This is a talk about a nanobody against the DNA dC→dU-editing enzyme APOBEC-3G.

Target, APOBEC-3G (possibly one domain of it): MAAREIVCYEVEHMHNGTWVPLHQHRGFILNKASNNPGFPEGRHGELCLLDLISFWKLDLAQCYRVTCFISWSPCFSCAEKVAEFLQENPHVNLRIFAARIYDYQQGYKKGLRRLDRAGASISVMKYSEFRHCWDTFVDHRGHPFQPWEGLDEHSQDLSGRLQAVLQGN

Starting nanobody, the first reference: QVQLQESGGGLVQPGGSLRLSCAASGTIARNNVMGWYRQAPGKERELVASIDGLGKTKYAESVEGRFTISRDNVKNTLYLQMNSLKPEDTAMYYCRDLNRDSWGQGTQVTVSS

Backbone model:
Amino acid sequence: MAAREIVCYEVEHMHNGTWVPLHQHRGFILNKASNNPGFPEGRHGELCLLDLISFWKLDLAQCYRVTCFISWSPCFSCAEKVAEFLQENPHVNLRIFAARIYDYQQGYKKGLRRLDRAGASISVMKYSEFRHCWDTFVDHRGHPFQPWEGLDEHSQDLSGRLQAVLQGN
Amino acid sequence: QVQLQESGGGLVQPGGSLRLSCAASGTIARNNVMGWYRQAPGKERELVASIDGLGKTKYAESVEGRFTISRDNVKNTLYLQMNSLKPEDTAMYYCRDLNRDSWGQGTQVTVSS
């Protein structure tokens, strides 16, 4: 079985200067592996999320914020497609929390900058985001979130690296 | 990343006008929802005006017809034109990027004789 990537998401709409949750548009989505019909090369979870957003047929007269929690920041080609989607869909705002920075491909910095210029909020997951995802998306059966040793230090390091990339470094 | 800085506040007589500016130190995408908020002493911070990525504006009832929000995407700057100012408009005014949930430091507007 090909490795699966989960994208957790939440949707809010703008009401009177406040983001208000749309609970029916909260959930998770799996990427599509290359063995799926219609996707011979597979499809990354963030692009599957864009497909889902298009399927919802959101009211173009309102503004929405989609928050997604992903393991790795978008690769260059996904970042370009997401940025293009945001430019073509001004009613959709995107907030991305990544647990890790995907820095294995040339051009990843350029992709992250492209997303930032398109208006996406890009952040590294910290304790609060991990706890939120545990509380919201995991069948925890009442067990509290248990942070691991070094979480805060690692998150701070990654946040500094991300900030440097977005500033052109 | 984005740091917001308001300017243009000050002391003005009733019936006067002020133009507030909000400049960003980083990238502000033209499609982000932006807003002006105000907070009078002892009161909650309230929305004054917002502008979304479609250019659609919304105003608090108390300022509609008197205030105008706009943005200049070339200068990466958000504006609030305040006309026909009243003493009840006295407050600290804040710029906000609603997508990133980031706030400026505020600029004081005082309407007094």
């Amino acid at each position: 079985m090909a490795a699966r990537e989960i994208v957790c998401y939440e949707v809010e709409h703008m009401h009177n200067g406040t983001w208000v949750p749309l609970h029916q548009h909260r959930g998770f989505i799996l990427n599509k592996a290359s063995n799926n019909p219609g996707f011979p090369e597979g499809r990354h979870g963030e692009l599957c999320l864009l497909d889902l957003i298009s399927f919802w047929k959101l009211d173009l007269a309102q503004c929405y914020r989609v928050t997604c929690f992903i393991s790795w920041s978008p690769c260059f080609s996904c970042a370009e497609k997401v940025a293009e989607f945001l430019q073509e869909n001004p009613h959709v705002n995107l907030r991305i929390f990544a647990a890790r920075i995907y820095d294995y491909q040339q051009g990843y910095k350029k992709g992250l900058r492209r997303l930032d210029r398109a208006g996406a909020s890009i952040s590294v997951m910290k304790y609060s985001e991990f706890r939120h995802c545990w509380d919201t998306f995991v069948d925890h059966r009442g067990h509290p979130f248990q942070p691991w040793e070094g979480l805060d230090e690692h998150s701070q390091d990654l946040s500094g690296r991300l900030q440097a990339v977005l500033q052109g470094n | 990343q984005v740091q917001l800085q308001e300017s243009g506040g000050g002391l003005v007589q009733p019936g006067g006008s002020l133009r507030l500016s909000c400049a960003a130190s980083g990238t502000i995408a033209r499609n982000n929802v932006m807003g002006w908020y105000r907070q009078a002493p002892g009161k909650e911070r309230e929305l004054v005006a917002s502008i979304d990525g479609l250019g659609k504006t919304k105003y608090a009832e108390s300022v509609e017809g008197r205030f105008t929000i706009s943005r200049d995407n070339v200068k990466n700057t958000l504006y609030l034109q305040m006309n026909s100012l009243k003493p009840e408009d006295t407050a600290m005014y804040y710029c906000r990027d609603l997508n990133r949930d980031s706030w400026g430091q505020g600029t004081q507007v005082t309407v007094s004789s």

Nobody has measured binding here: the structures, and the effects of every substitution, are what a structure prediction model computes.

## N32→H with R96→L

The first mutant carries two substitutions, N32→H in CDR1 and R96→L in CDR3, and it ranks worse than the starting design in the predictions. Residue numbers simply count along the chain. In the reference, the binder's N32 lightly touches the target's N93 and G119, and the binder's R96 grazes the target's G17. In the mutant, neither new side chain is placed reliably, so the contacts can't tell us why predicted affinity falls, or which substitution matters more. The starting design stays the reference.

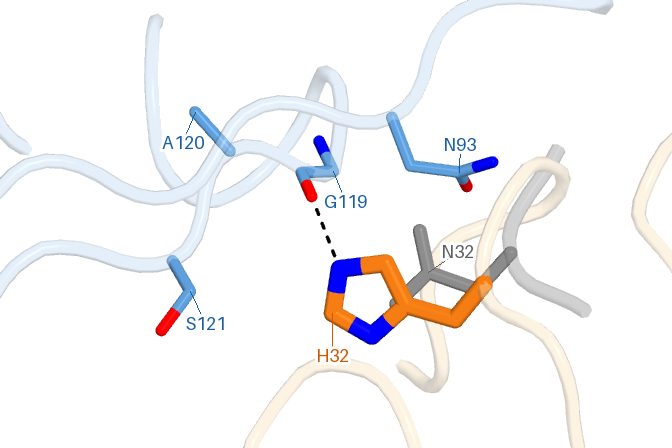
N32→H in close-up, with the old side chain in gray, the new one in orange and target residues N93, G119, A120 and S121 in blue. The close-ups each come from a single predicted structure, whose polar contacts are dashed; the discussion ignores those that don't recur across predictions.

## N32→R

Here N32 in CDR1 becomes arginine, alone, and predicted affinity rises by a large margin. The asparagine made only light contact with the target's N93 and G119; R32 now rests firmly against G119. Its neighbors in CDR3 also gain. The side chain of the binder's N99 hydrogen-bonds to the backbone of the target's L94, while R100 reaches the backbone of A120 and touches S121. A likely reason is arginine's longer side chain, which can cover more of the target than asparagine can. This mutant becomes the reference, so R32 is carried forward.

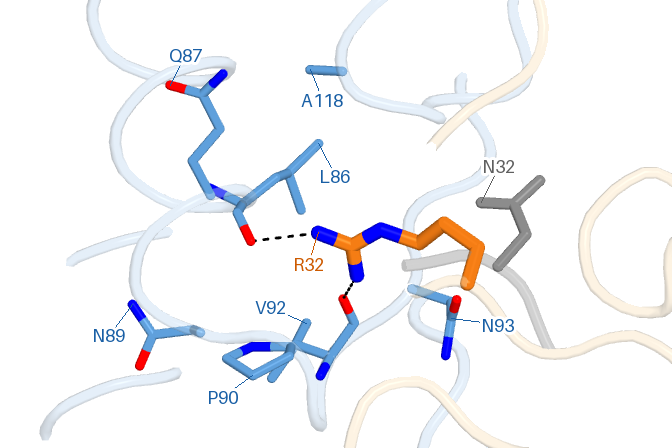
N32→R in close-up, with target residues L86, Q87, N89, P90, V92, N93 and A118.

## N31→R

Next door in CDR1, N31→R ranks worse than the reference. The old N31 only brushed the target's P90, whereas R31 lies against the target's Q87 and A118, and the binder's R32 gains a hydrogen bond to the backbone of A120. Elsewhere there are losses: the binder's V33 lets go of the target's W19 and C63, and the binder's L47 leaves N16. Perhaps two neighboring positive charges, R31 and R32, repel each other and disturb the loop. We keep N31.

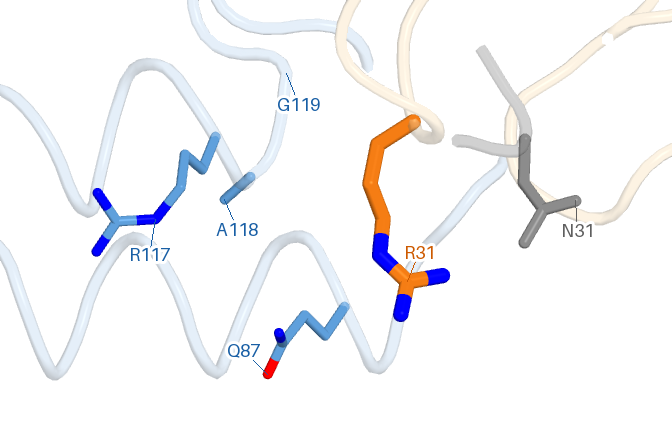
N31→R in close-up, with target residues Q87, R117, A118 and G119.

## D52→Y

In CDR2, D52→Y ranks better than the reference. Both side chains sit against the same target residue, C63, so the list of contacts hardly changes; what changes is the character of the side chain. Aspartate is small and negatively charged, while tyrosine is larger and mostly nonpolar. The inference is that a less polar surface suits the target's cysteine better. Y52 joins R32 in the new reference.

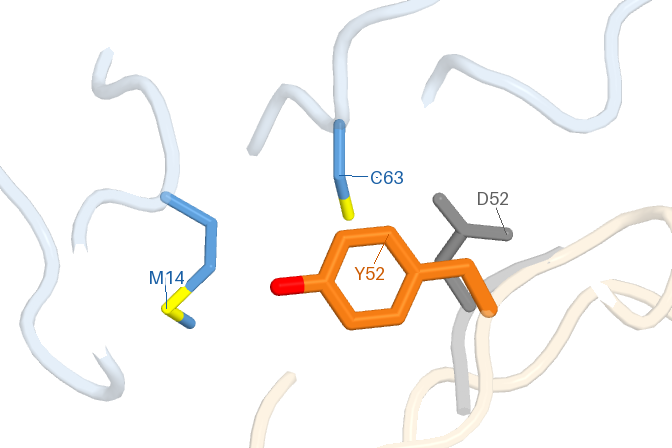
D52→Y in close-up, with target residues M14 and C63.

## V33→F

Back in CDR1, V33→F makes predicted affinity fall. That is awkward to explain, because the larger side chain touches more: V33 met the target's C63, and F33 meets W19, C63, H91 and N93. The contacts offer no reason for the drop, which is a useful warning against judging a substitution by how much it touches. V33 stays in the reference.

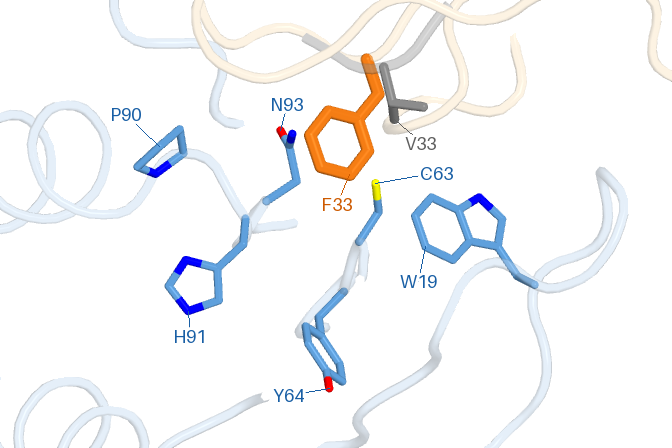
V33→F in close-up, with target residues W19, C63, Y64, P90, H91 and N93.

## N31→T with V33→F

This mutant repeats V33→F and adds N31→T beside it. Together they rank better than the reference. F33 now lies against the target's M14, W19, C63 and N93, and the binder's R32 gains a side-chain hydrogen bond to N93, although the binder's L54 gives up P90. Position 31 has no lasting contact with the target, either as asparagine or as threonine.

F33 alone ranked worse, so the gain belongs to the pair, and T31 by itself is untested. One possibility is that T31 lets the loop settle with the aromatic ring on the target's nonpolar M14 and W19. The reference now carries T31, R32, F33 and Y52.

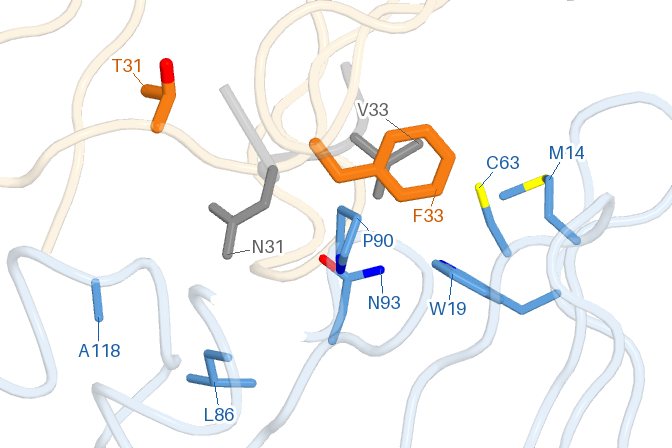
V33→F and N31→T in close-up, with target residues M14, W19, C63, L86, P90, N93 and A118.

## D101→T

In CDR3, D101→T sends predicted affinity down sharply. In the reference, the binder's D101 forms salt bridges with two target arginines, R65 and R95. The model can't settle on a position for T101. The simplest inference is electrostatic: threonine is neutral and can't replace a negative charge facing two positive ones. D101 stays.

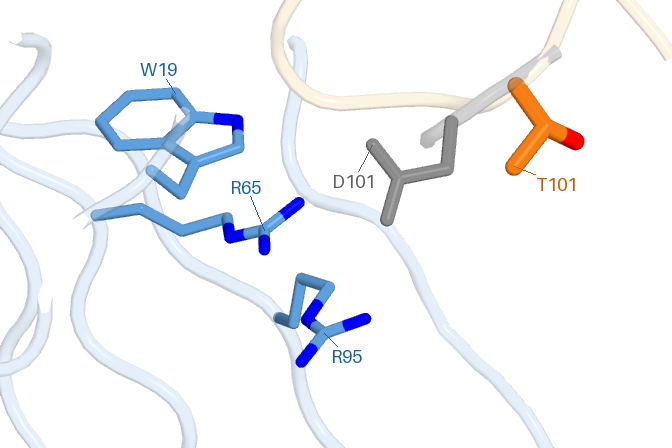
D101→T in close-up, with target residues W19, R65 and R95.

## R100→D

One residue earlier in CDR3, R100→D also ranks far worse. The binder's R100 holds a salt bridge with the target's D116, and its side chain hydrogen-bonds to the backbone of A120. D100 keeps neither and makes only slight contact with the target's S121. The binder's R32 also loses its hydrogen bonds to N93 and to the backbones of N89 and V92. New contacts from the binder's F33 to P90 and H91, and from L54 to P90, don't compensate. Presumably the reversed charge is the trouble, since it sets aspartate near the target's own aspartate. R100 is retained.

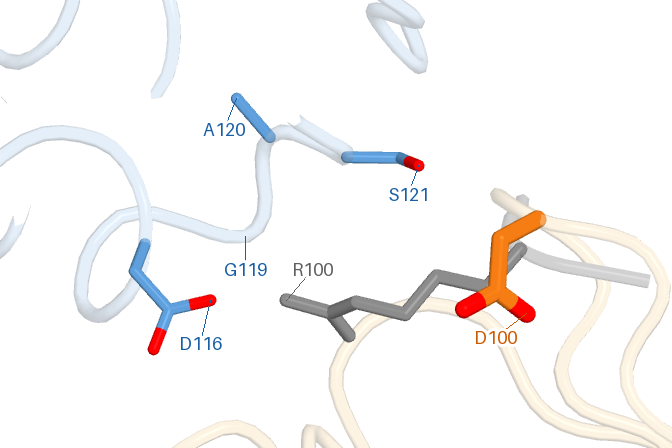
R100→D in close-up, with target residues D116, G119, A120 and S121.

## Y52→S

Now CDR2 again: with Y52→S, the mutant ranks worse than the reference. Y52 covers the target's C63, and the small, polar serine makes no lasting contact with the target at all. Two contacts appear elsewhere, the binder's L54 on P90 and its R100 on S121, but predicted affinity still falls. Serine probably offers too little nonpolar surface here. Y52 remains.

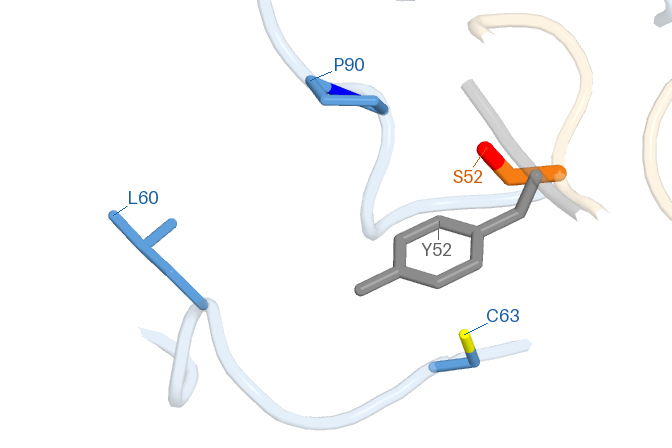
Y52→S in close-up, with target residues L60, C63 and P90.

## F33→I

At position 33 in CDR1, F33→I leaves predicted affinity about where it was. I33 still covers the target's W19, C63 and N93, and although it gives up M14, the binder's Y52 picks that residue up. Other contacts shift too: L54 gains P90 and R100 gains S121, while R32 leaves L86 and N99 loses its contact with N93 and its side-chain hydrogen bond to the backbone of G119. Isoleucine is nonpolar like phenylalanine, which may be why it serves as well. With no gain, the reference keeps F33.

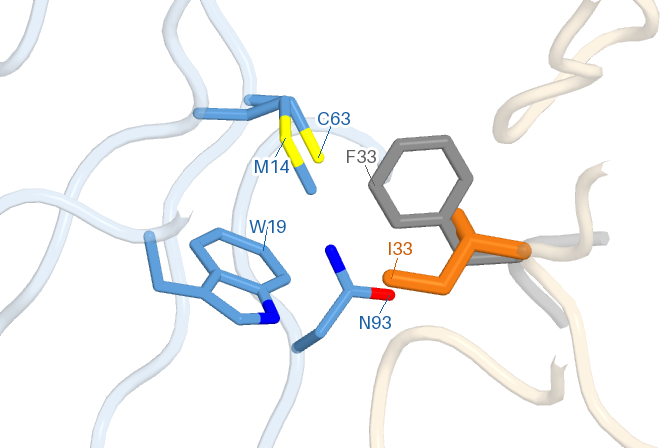
F33→I in close-up, with target residues M14, W19, C63 and N93.

## Y52→M

Y52→M in CDR2 is another near tie in the predictions. Methionine, flexible and nonpolar, covers the target's C63 just as tyrosine does, and the binder's L54 gains contact with P90. So an aromatic ring doesn't seem essential at this position. The reference is unchanged.

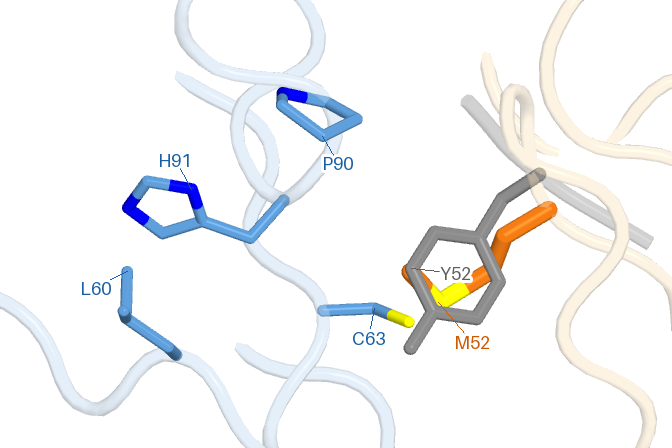
Y52→M in close-up, with target residues L60, C63, P90 and H91.

## Y52→A

Cut the same side chain down to alanine, Y52→A, and predicted affinity again hardly moves. A52 only skims the target's C63. Meanwhile the binder's L54 gains P90, and the side chain of its K56 gains a hydrogen bond to the backbone of A61. Those gains may offset the lost surface; alanine is also nonpolar, unlike serine. Y52 stays in the reference.

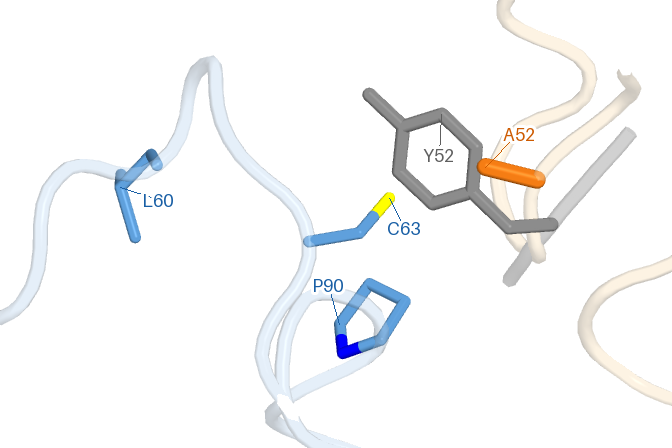
Y52→A in close-up, with target residues L60, C63 and P90.

## A29→S with K58→I

This mutant pairs A29→S in CDR1 with K58→I in CDR2, and it ranks worse than the reference. S29 makes firmer contact with the target's D116 than A29 did. At position 58, though, the lysine's hydrogen bond to the backbone of the target's A61 is gone, and I58 makes no lasting contact. Isoleucine's side chain can't hydrogen-bond, which may contribute to the fall, yet the binder's K56 takes up a bond to that same backbone and L54 gains P90. The two substitutions were not separated, so the cause stays open. A29 and K58 are kept.

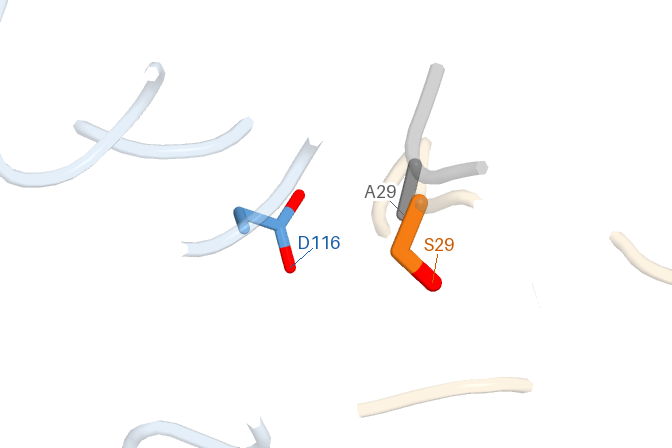
A29→S in close-up, with target residue D116.

## F33→N with Y52→M

Two substitutions again, F33→N in CDR1 and Y52→M in CDR2, and predicted affinity drops steeply. M52 still covers the target's C63, and alone it was roughly neutral, so suspicion falls on N33. That side chain hydrogen-bonds to the target's N93 but gives up the contacts F33 had with M14, W19 and C63. The binder's R32 gains a bond to the backbone of P90 and leaves L86, while L54 gains P90. A polar asparagine is probably a poor replacement for a nonpolar side chain in this spot. F33 and Y52 stay.

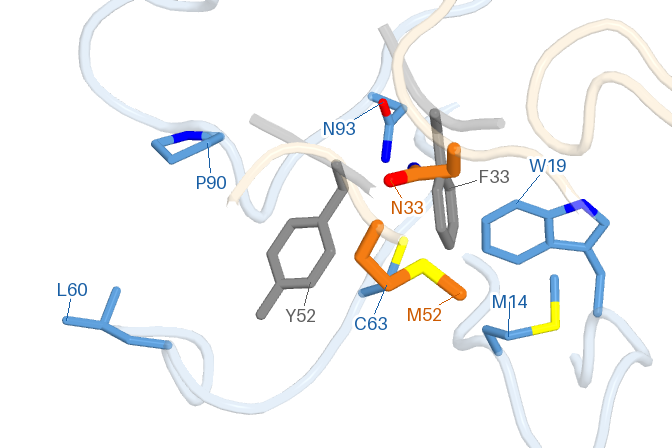
F33→N and Y52→M in close-up, with target residues M14, W19, L60, C63, P90 and N93.

## F33→Q with R96→N

F33→Q in CDR1 comes together with R96→N in CDR3, and this mutant too ranks far worse. The reference has F33 on the target's M14, W19, C63 and N93, with R96 only lightly touching G17 and W19. Neither replacement is positioned reliably. Glutamine's polarity may suit that largely nonpolar patch badly, but with R96 changed as well, the blame can't be assigned. The reference stands.

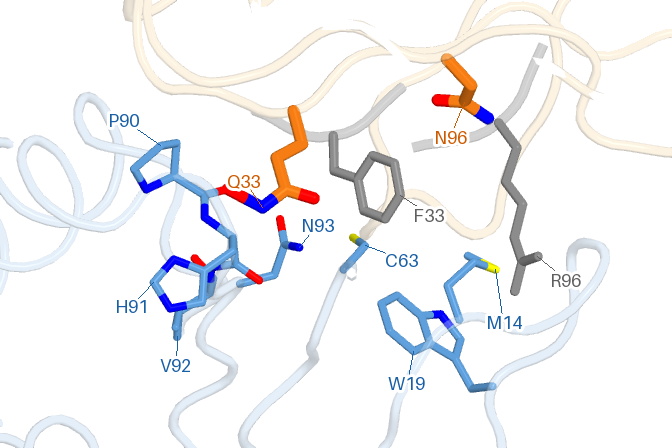
F33→Q and R96→N in close-up, with target residues M14, W19, C63, P90, H91, V92 and N93.

## G26→F

At the start of CDR1, G26→F makes predicted affinity fall, even though neither residue makes lasting contact with the target. The visible effect is at the binder's R32, which loses its hydrogen bonds to N93 and to the backbones of N89 and V92; R100 gains contact with S121. Putting a bulky side chain where glycine had none may disturb the loop that presents R32. G26 is kept.

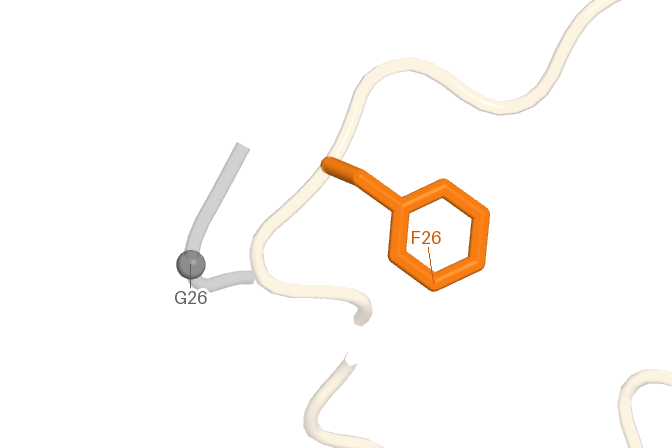
G26→F in close-up, with the old binder laid onto the new pose and no target residue close enough to be drawn.

## L98→I

In CDR3, L98→I ranks about level with the reference. L98 touches the target's M14, and its backbone hydrogen-bonds to W19 and R65. I98 keeps the backbone bond to W19 and rests against that residue, but loses M14 and the bond to R65; the binder's R100 gains S121. Leucine and isoleucine are equally large and both nonpolar, which fits the small net effect. L98 stays.

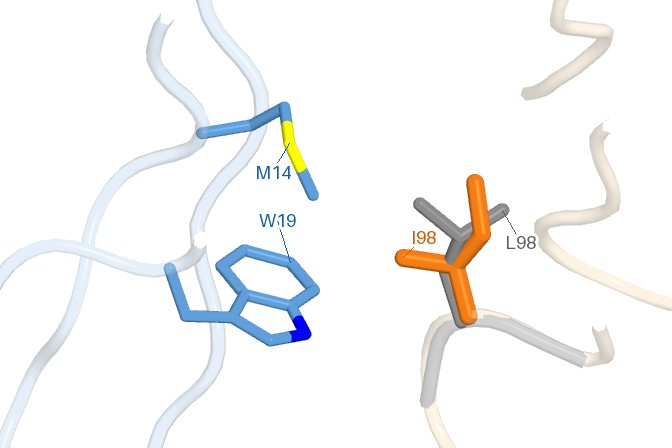
L98→I in close-up, with target residues M14 and W19.

## What this target wants from a binder

The best design overall is the reference set by the N31→T and V33→F pair. It differs from the start at T31, R32, F33 and Y52, and its predicted affinity is far higher.

Final nanobody: QVQLQESGGGLVQPGGSLRLSCAASGTIARTRFMGWYRQAPGKERELVASIYGLGKTKYAESVEGRFTISRDNVKNTLYLQMNSLKPEDTAMYYCRDLNRDSWGQGTQVTVSS

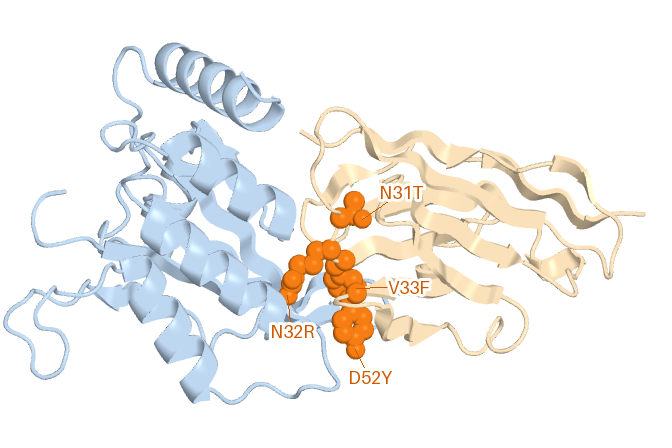
The whole final complex, with the target in pale blue, the binder in pale orange and the side chains that differ from the start as orange spheres.

The predictions favor matching charges in CDR3: a positive R100 for the target's D116, and a negative D101 for its R65 and R95. Reversing the first or neutralizing the second cost a great deal.

In CDR1, they favor arginine at 32, with its hydrogen bonds around N89, V92 and N93. Position 33 wants a nonpolar side chain for M14, W19 and C63. Phenylalanine and isoleucine rank alike beside T31, but phenylalanine beside N31 fell short of valine. Asparagine and glutamine did badly there, though each was tested with a second substitution.

At 52, beside C63, tyrosine, methionine and alanine rank about equally; avoid aspartate and serine. At 98, leucine or isoleucine will do. K58 looks worth keeping for its bond to A61, but its loss was never tested alone.

Finally, avoid a second arginine at 31 and bulk at 26. And don't simply count contacts: F33 gained several on its own and still ranked worse.